# Mutating an antibody Fv against a beta/gamma crystallin

The target is a beta/gamma crystallin 'Greek key' domain-containing protein from Clupeocephala.

Target sequence: MNTKMGRIIFYEDNNFQGCSYETSSDCAELTSYLSHCNSCRVESGCFMVYECPNYMGHQTLARRGEYPDNQHLMGMSMSDCIRSCRMIPTHKGQFRDEDV

Starting Fv, numbered sequentially along each chain: VH: EVQLQQSGPELVQPGASVKISCKTSGYTFTLSFMHWVKQSHGKSLEWIGGIAAFFGDTSYKQSFKDKATLTVDKSSSTAYMELNSLTSEDSAVYYCATSLFDYWGQGTLVTVSA VL: DILLTQSPAILSVSPGERVSFSCRASQSVRDLLHWFQQRINGSPRLLIEYISKLKSGIPSRFSGSGSGTDFTLTINSVESEDIADYYCQQMYPPPVTFGSGTKLEIK

Folding the sequences together gives this model.
């Protein structure tokens, strides 16, 4: 079964401001592309986003949508920028709760 | 409440293998990373490696690449570490820990008899 | 691998004294520098994350500071329950490494 590629756009500043970086794949170190990351949009698919590089630290599932600050994305538990992400393979482009 | 419950102590012969379990509850195990840590008696903590539960891929400290094998069972929210070809240097307490090391298992004592 | 050197190996102090634990990295590390307490027969317990952020439920007498290669854990007024080994840890760059440890003894 072919997995539909996800698409996520990271932004330096809150509310989708500043420089941006788009990816459809894993990124172990977002600070290689952006000095910081405070908002993002998930255009398609799902991504796991991480507080630490190399897919470590506090993580949360980012479904399709807009996240104007890290509090909207991570809730009350995260105060810093996102430092890594991984694309979550989906069945026919759809994420299901069973996949987690 | 997050809990990590490890399997009990092991007394094993040199050359044998042992498989330690770490059963988790109180958080979304399948979205998480699990670390494994060795502590020999009276010594500091040594990172062995970890496993991304959802993706199944592993990361190992180089010295443990041929010693440890990390796996998960997503349906039971349980992580496993298998240690092979045991020697007396492998006698230690082994811990599992959550991704930020904010929750730890109680430790599993492995004793390799002489 | 990043070497974390803790000094001294043993601190022996009286109750109520202020004590500081030193952790020095072999090269500059990121803010992923954490401190752990381990009581005899216990598992490590996270005290301080990100150099200076006190973990929820940890007494306010604990604090952390530092940057670059030099980091300090401080107990403002030592209590008998603080008898333990203390470890620093860095999580980036890989592999994760722990410090050599400092044992706190109460006179």
């Amino acid at each position: 079964m072919n997995t539909k590629m996800g698409r996520i756009i990271f932004y330096e500043d809150n509310n989708f401001q500043g420089c941006s970086y788009e990816t459809s794949s894993d990124c172990a170190e977002l600070t290689s592309y952006l000095s910081h990351c405070n908002s993002c949009r998930v255009e398609s698919g799902c991504f796991m986003v991480y507080e630490c590089p190399n897919y470590m630290g506090h993580q949360t599932l980012a479904r399709r949508g807009e996240y104007p600050d890290n509090q909207h994305l991570m809730g009350m538990s995260m105060s810093d920028c996102i430092r890594s992400c991984r694309m979550i393979p989906t069945h026919k482009g759809q994420f299901r709760d069973e996949d987690v | 409440e997050v809990q990590l419950q490890q399997s009990g102590p092991e007394l094993v012969q040199p050359g044998a293998s042992v498989k330690i379990s770490c059963k988790t509850s109180g958080y979304t195990f399948t979205l998480s990373f699990m670390h494994w840590v060795k502590q020999s008696h009276g010594k500091s903590l040594e990172w062995i490696g970890g496993i991304a539960a959802f993706f199944g891929d592993t990361s190992y400290k180089q010295s443990f690449k041929d010693k440890a094998t990390l796996t998960v069972d997503k349906s039971s929210s349980t992580a496993y570490m298998e240690l092979n070809s045991l020697t007396s240097e492998d006698s230690a307490v082994y811990y599992c820990a959550t991704s930020l090391f904010d929750y730890w298992g109680q430790g599993t004592l492995v004793t390799v008899s002489a | 691998d990043i070497l974390l050197t803790q000094s001294p190996a043993i601190l022996s102090v009286s109750p109520g004294e202020r004590v500081s634990f030193s952790c020095r990295a072999s090269q500059s590390v990121r803010d992923l520098l954490h401190w752990f307490q381990q009581r005899i027969n216990g598992s490590p317990r996270l005290l301080i994350e990100y150099i200076s952020k006190l973990k929820s439920g940890i007494p306010s007498r604990f604090s952390g500071s530092g940057s670059g290669t030099d980091f300090t854990l401080t107990i403002n007024s030592v209590e008998s329950e603080d008898i333990a080994d203390y470890y620093c840890q860095q999580m980036y760059p890989p592999p994760v490494t722990f410090g050599s440890g400092t044992k706190l003894e109460i006179k």

All structures and binding outcomes here are computed predictions, untested by experiment.

## Step 1

Does mutating VH Phe55 to Ile, VH Leu100 to Tyr and VL Leu32 to Lys impair binding? The starting Fv, the first parent, has no reliable pose to show their contacts.

Result: Yes, predicted binding is impaired, and the parent stays. The variant cannot be placed reliably either, so contacts offer no explanation.

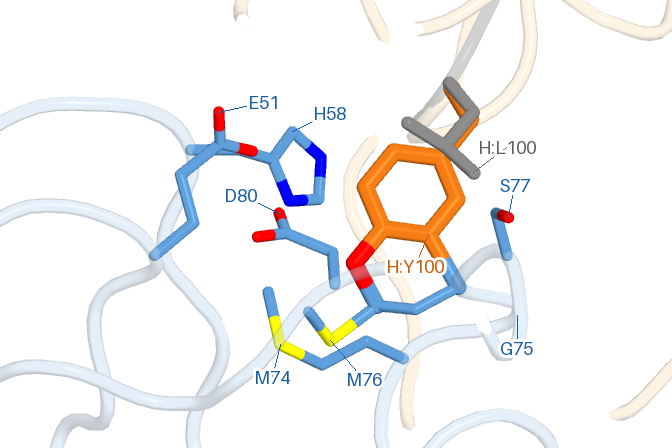
VH Leu100 to Tyr (old side chain gray, new orange), with the parent overlaid on the variant's pose near target Glu51, His58 and Met76 (blue). In every panel, a dashed line is a polar contact in that particular model; the text goes by what most predictions agree on, which may be fewer bonds.

## Step 2

Is VL Pro94 to Leu, at a CDR-L3 position with no established contacts, harmful or helpful to the complex?

Result: Very helpful in the prediction, and this becomes the parent. The Fv now docks convincingly, with VL Leu94 against target Asn54 and Met56. Removing a rigid proline may let the loop settle onto this patch.

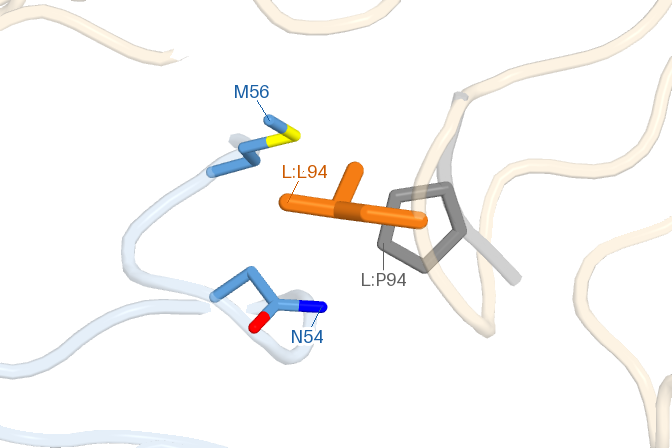
VL Pro94 to Leu beside target Asn54 and Met56.

## Step 3

Should VL Pro93 to Ala be considered a gain-of-binding mutation? This proline makes no lasting target contact.

Result: No, it loses predicted binding and is dropped. VL Ala93 grazes target Asn54, while VL Leu32 and Val96 gain packing on target Arg83 and Met56, respectively. The likely cost lies nearby: VL Arg30 loses its salt bridge to target Glu29, and VL Tyr92 its packing against target Glu29 and Pro53.

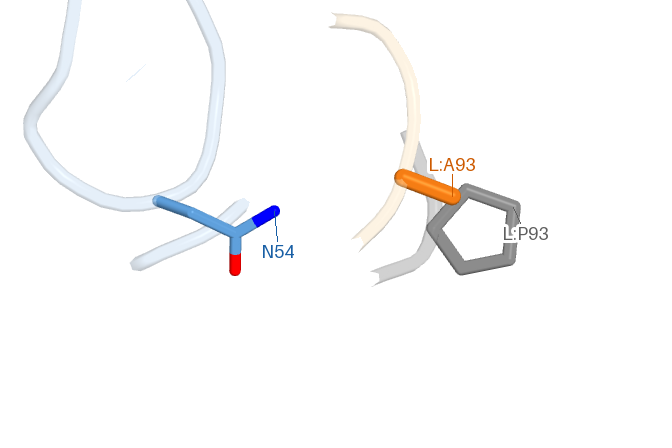
VL Pro93 to Ala beside target Asn54.

## Step 4

How do VH Ala52 to Asp, VH Ser99 to Asn and VL Lys55 to Arg affect binding strength? VH Ala52 brushes target Arg86, VH Ser99 rests on target Gly57 and hydrogen-bonds to its backbone, and VL Lys55 has no steady partner.

Result: Predicted strength increases, and all three are kept. VH Asp52 lightly touches target Tyr50, Tyr55, Gln59 and Arg86, and VH Asn99 lies against target Gly57 and His58. Elsewhere, VH Trp47 replaces VH His35 on target Met56, among other shifts. A carboxylate near arginine plausibly helps, but no mutation is isolated.

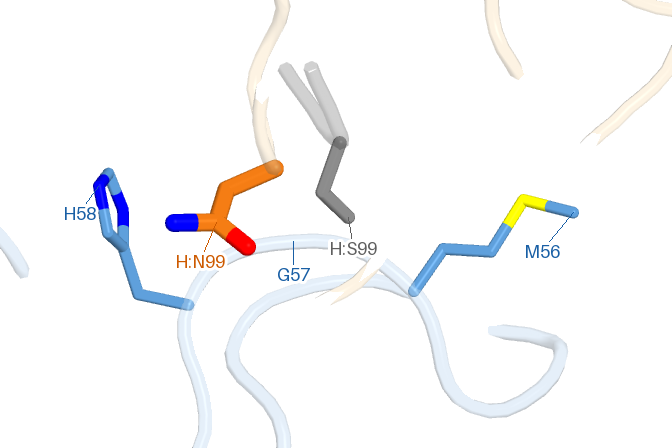
VH Ser99 to Asn beside target Met56, Gly57 and His58.

## Step 5

Does VH Thr28 to Asn impair binding? This CDR-H1 threonine leans on target Val100.

Result: No, predicted binding is left intact, and the parent stays. The asparagine only skims Val100, suggesting that this packing matters little.

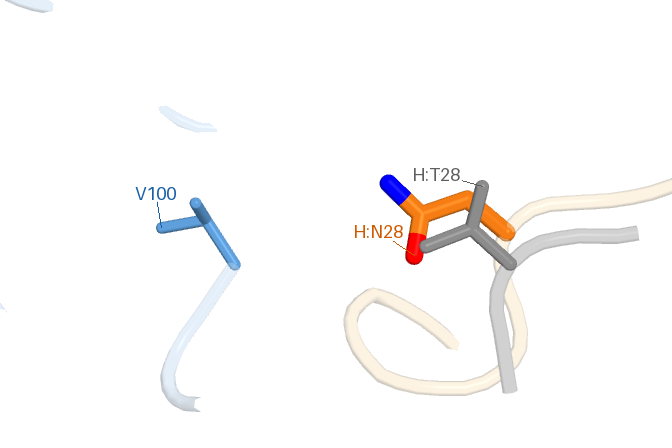
VH Thr28 to Asn beside target Val100.

## Step 6

Is VL Ser56 to Gln harmful or helpful? This CDR-L2 serine has no regular target partner.

Result: Neither; it is predicted to be roughly neutral and is not kept. Glutamine also fails to engage the target, which probably explains why.

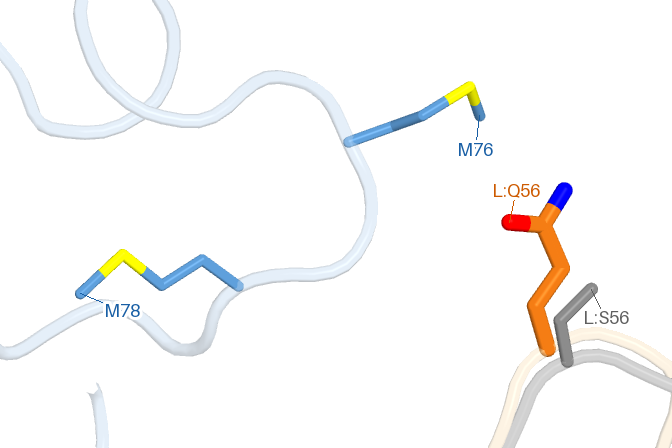
VL Ser56 to Gln, with target Met76 and Met78.

## Step 7

Do VH Phe33 to Tyr, VH Asn99 to Ile and VL Asp31 to Arg make a gain-of-binding variant? VH Phe33 sits on target Met56, VH Asn99 meets target Gly57 and His58, and VL Asp31 forms a salt bridge with target Arg83.

Result: No, it loses predicted binding heavily and is discarded. No dependable pose remains. Placing a positive charge opposite target Arg83 is a plausible cause, though either VH mutation could contribute.

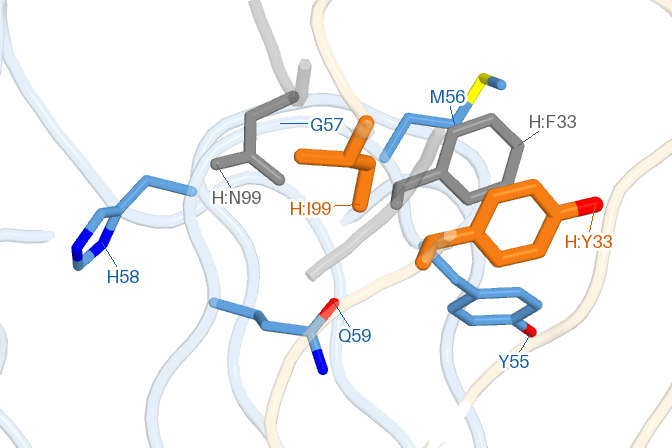
VH Asn99 to Ile and Phe33 to Tyr, with target Tyr55 through Gln59.

## Step 8

What is the impact of VH Asn99 to Ser, VL Lys53 to Asn and VL Tyr92 to Leu? VH Asn99 contacts target Gly57 and His58, while VL Lys53 lacks a stable contact. VL Tyr92 packs against target Glu29 and Pro53, hydrogen-bonding to the former.

Result: Computed binding strength is essentially unaffected, so the parent stays. VH Ser99 keeps the same neighbors. VL Leu92 gives up the hydrogen bond but lies against target Pro53, Asn54 and Met56. With other contacts also exchanged, gains and losses may cancel.

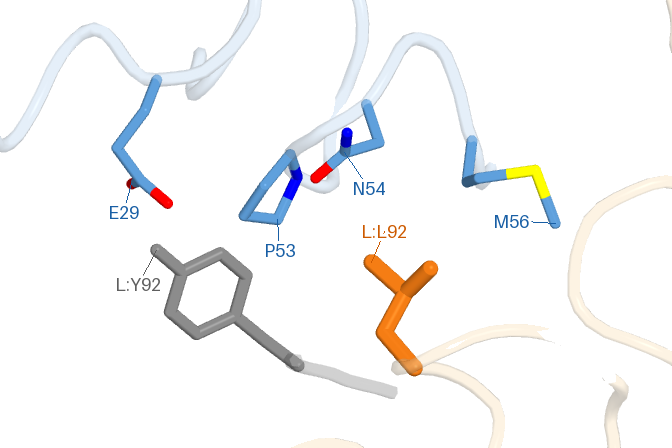
VL Tyr92 to Leu, with target Glu29, Pro53, Asn54 and Met56.

## Step 9

Does combining VH Thr28 to Asn, VH Thr58 to Ala and VL Pro93 to Ala impair binding? Only VH Thr28 has a steady partner, target Val100.

Result: No, it improves predicted binding and becomes the parent. Neither new VH residue engages the target, and VL Ala93 just reaches target Asn54. VL Leu32 gains packing on target Arg83, while VL Tyr92 leaves target Pro53.

These contacts do not explain the gain. Alone, VH Asn28 is neutral and VL Ala93 hurts an earlier parent, so VH Ala58, the combination or the changed background could be responsible.

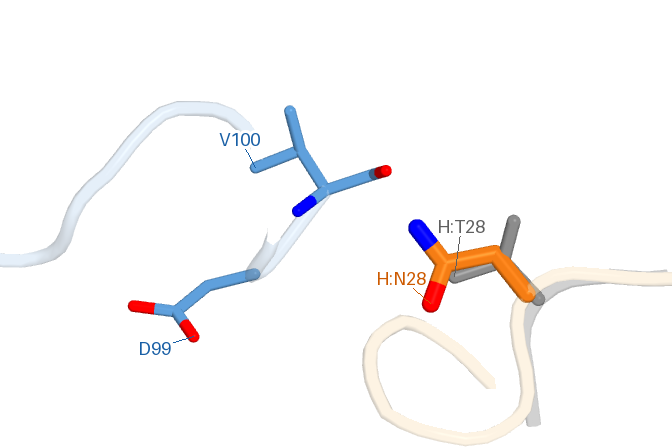
VH Thr28 to Asn, with target Asp99 and Val100.

## Step 10

Are VH Leu31 to Arg, VH Asp102 to Glu and VL Leu94 to Ile together harmful or helpful? VH Leu31 nestles against target Met48 and Val100, VH Asp102 hydrogen-bonds to target His58, and VL Leu94 contacts target Asn54 and Met56.

Result: Very harmful in the model, and none is kept. The pose becomes uncertain. Charged arginine may suit the hydrophobic patch poorly, although the two conservative mutations cannot be cleared.

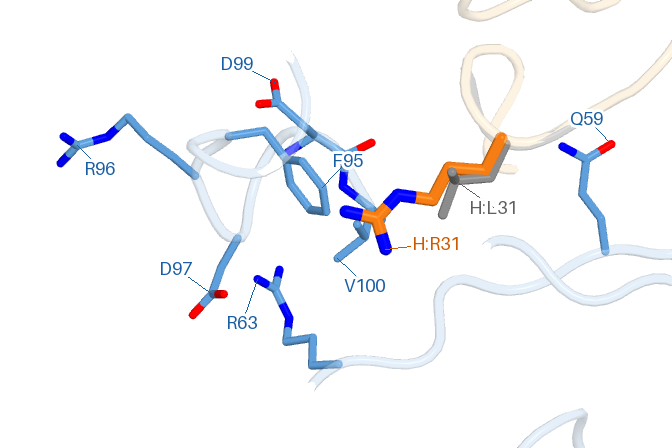
VH Leu31 to Arg, overlaid on the parent's pose near target Gln59, Phe95, Asp99 and Val100.

## Step 11

Should VH Asn28 to Lys, Thr30 to Gly and Leu31 to Ser count as a gain-of-binding variant? Of these CDR-H1 residues, only Leu31 holds the target, at Met48 and Val100.

Result: No, predicted binding falls sharply, and the parent stays. VH Lys28 hydrogen-bonds to the target backbone at Glu98, and VH Ser31 bonds to target Gln59 and Asp99. However, the leucine's packing disappears, as does a hydrogen bond from VH Asp52 to target Tyr50. The new polar contacts apparently cannot compensate.

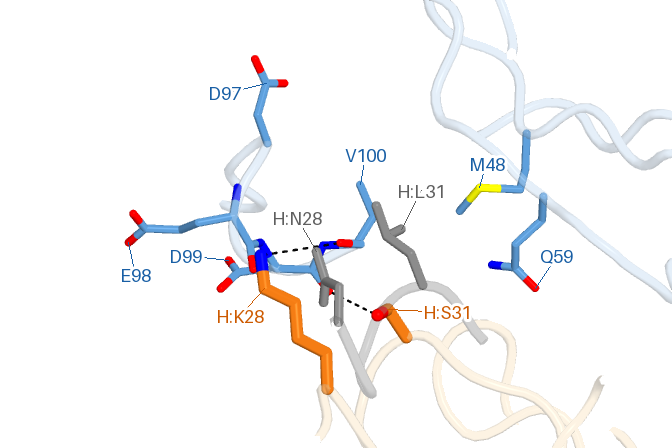
VH Leu31 to Ser and Asn28 to Lys, with target Met48, Gln59 and Asp97 through Val100.

## Step 12

What do VH Phe33 to Ile, VH Leu100 to Phe and VL Asp31 to Gln do to binding strength? The VH residues rest on target Met56 and Glu51, respectively, and VL Asp31 pairs with target Arg83.

Result: Predicted strength decreases greatly, and the variant is dropped. It has no trustworthy pose. Neutral glutamine cannot keep the salt bridge, and the reshaped hydrophobic side chains may fit poorly, but these effects are inseparable here.

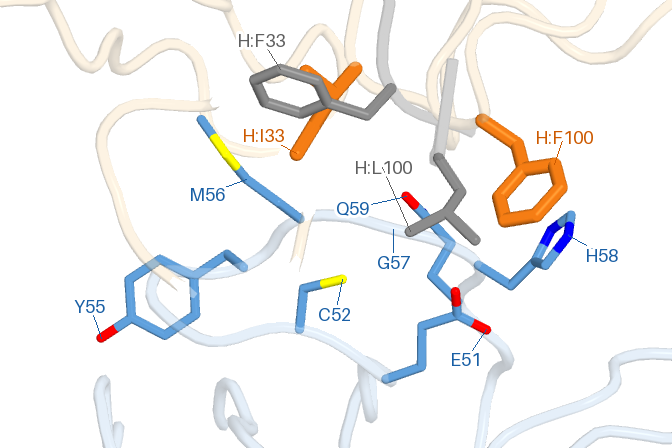
VH Leu100 to Phe and Phe33 to Ile, with target Glu51, Cys52 and Tyr55 through Gln59.

## Step 13

Does VH Phe101 to Met impair binding? This CDR-H3 residue makes no persistent target contact.

Result: No, modelled binding is left intact, and the parent stays. Methionine likewise finds no partner. VH Trp47 loses its packing on target Met56, suggesting that contact is dispensable.

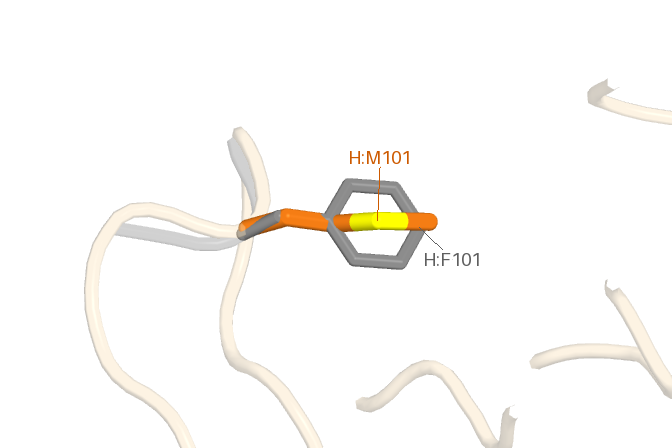
VH Phe101 to Met, with no target residue close enough to draw.

## Step 14

Is VH Leu31 to Asn harmful or helpful? The leucine packs against target Met48 and Val100.

Result: Very harmful to predicted binding, so leucine stays. This mutation alone leaves the Fv without a reliable pose. Asparagine is roughly similar in shape but polar, which points to a need for hydrophobic packing here.

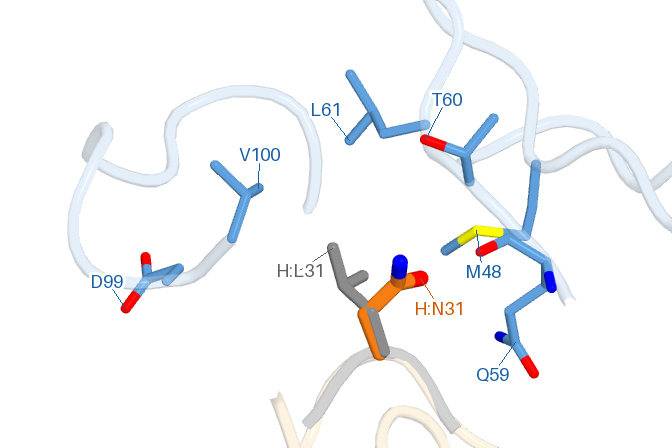
VH Leu31 to Asn, overlaid on the parent's pose near target Met48, Gln59 and Val100.

## Step 15

Should VL Leu94 to Thr be considered a gain-of-binding mutation? The leucine lies against target Asn54 and Met56.

Result: No, the predicted effect is neutral, and the parent stays. Threonine keeps both contacts, so the gain in step 2 may owe more to removing proline than to adding leucine.

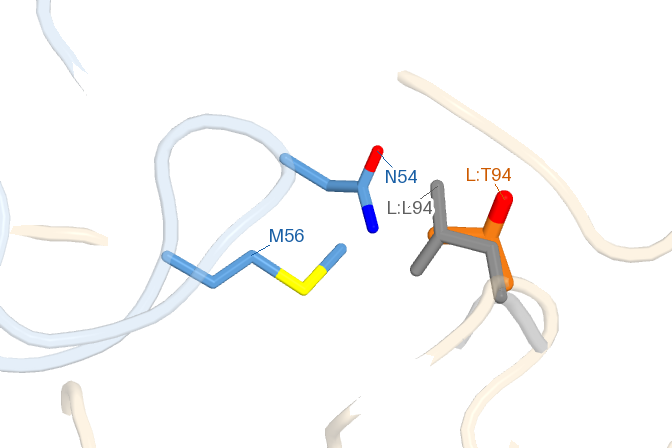
VL Leu94 to Thr beside target Asn54 and Met56.

## What this target wants

The best design comes from step 9, with a confident modelled interface and far better predicted binding than the start. It carries VH Asn28, Asp52, Ala58 and Asn99, plus VL Arg55, Ala93 and Leu94.

Final sequence: VH: EVQLQQSGPELVQPGASVKISCKTSGYNFTLSFMHWVKQSHGKSLEWIGGIDAFFGDASYKQSFKDKATLTVDKSSSTAYMELNSLTSEDSAVYYCATNLFDYWGQGTLVTVSA VL: DILLTQSPAILSVSPGERVSFSCRASQSVRDLLHWFQQRINGSPRLLIEYISKLRSGIPSRFSGSGSGTDFTLTINSVESEDIADYYCQQMYALPVTFGSGTKLEIK

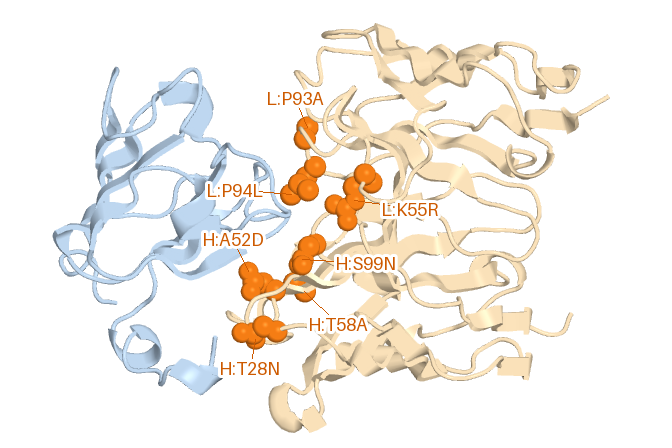
The final complex, with the target pale blue, the Fv pale orange and mutated side chains as orange spheres.

The predictions favor hydrophobic cover for two target methionines. Met48 takes VH Leu31, the best-supported requirement, along with VH Phe54 and Phe55. Met56 takes VH Phe33, VL Met91 and VL position 94, where leucine or threonine serves.

They also favor acidic partners for target arginines: VH Asp52 and Asp57 for Arg86, and VL Asp31 for Arg83. VH Asn99 and Asp102 add hydrogen bonds to target His58. None of these polar positions is tested alone.

Avoid polar or charged residues at VH 31 and proline at VL 94, and be wary of replacing VL Asp31 or VH Phe33, which change together in two large predicted losses.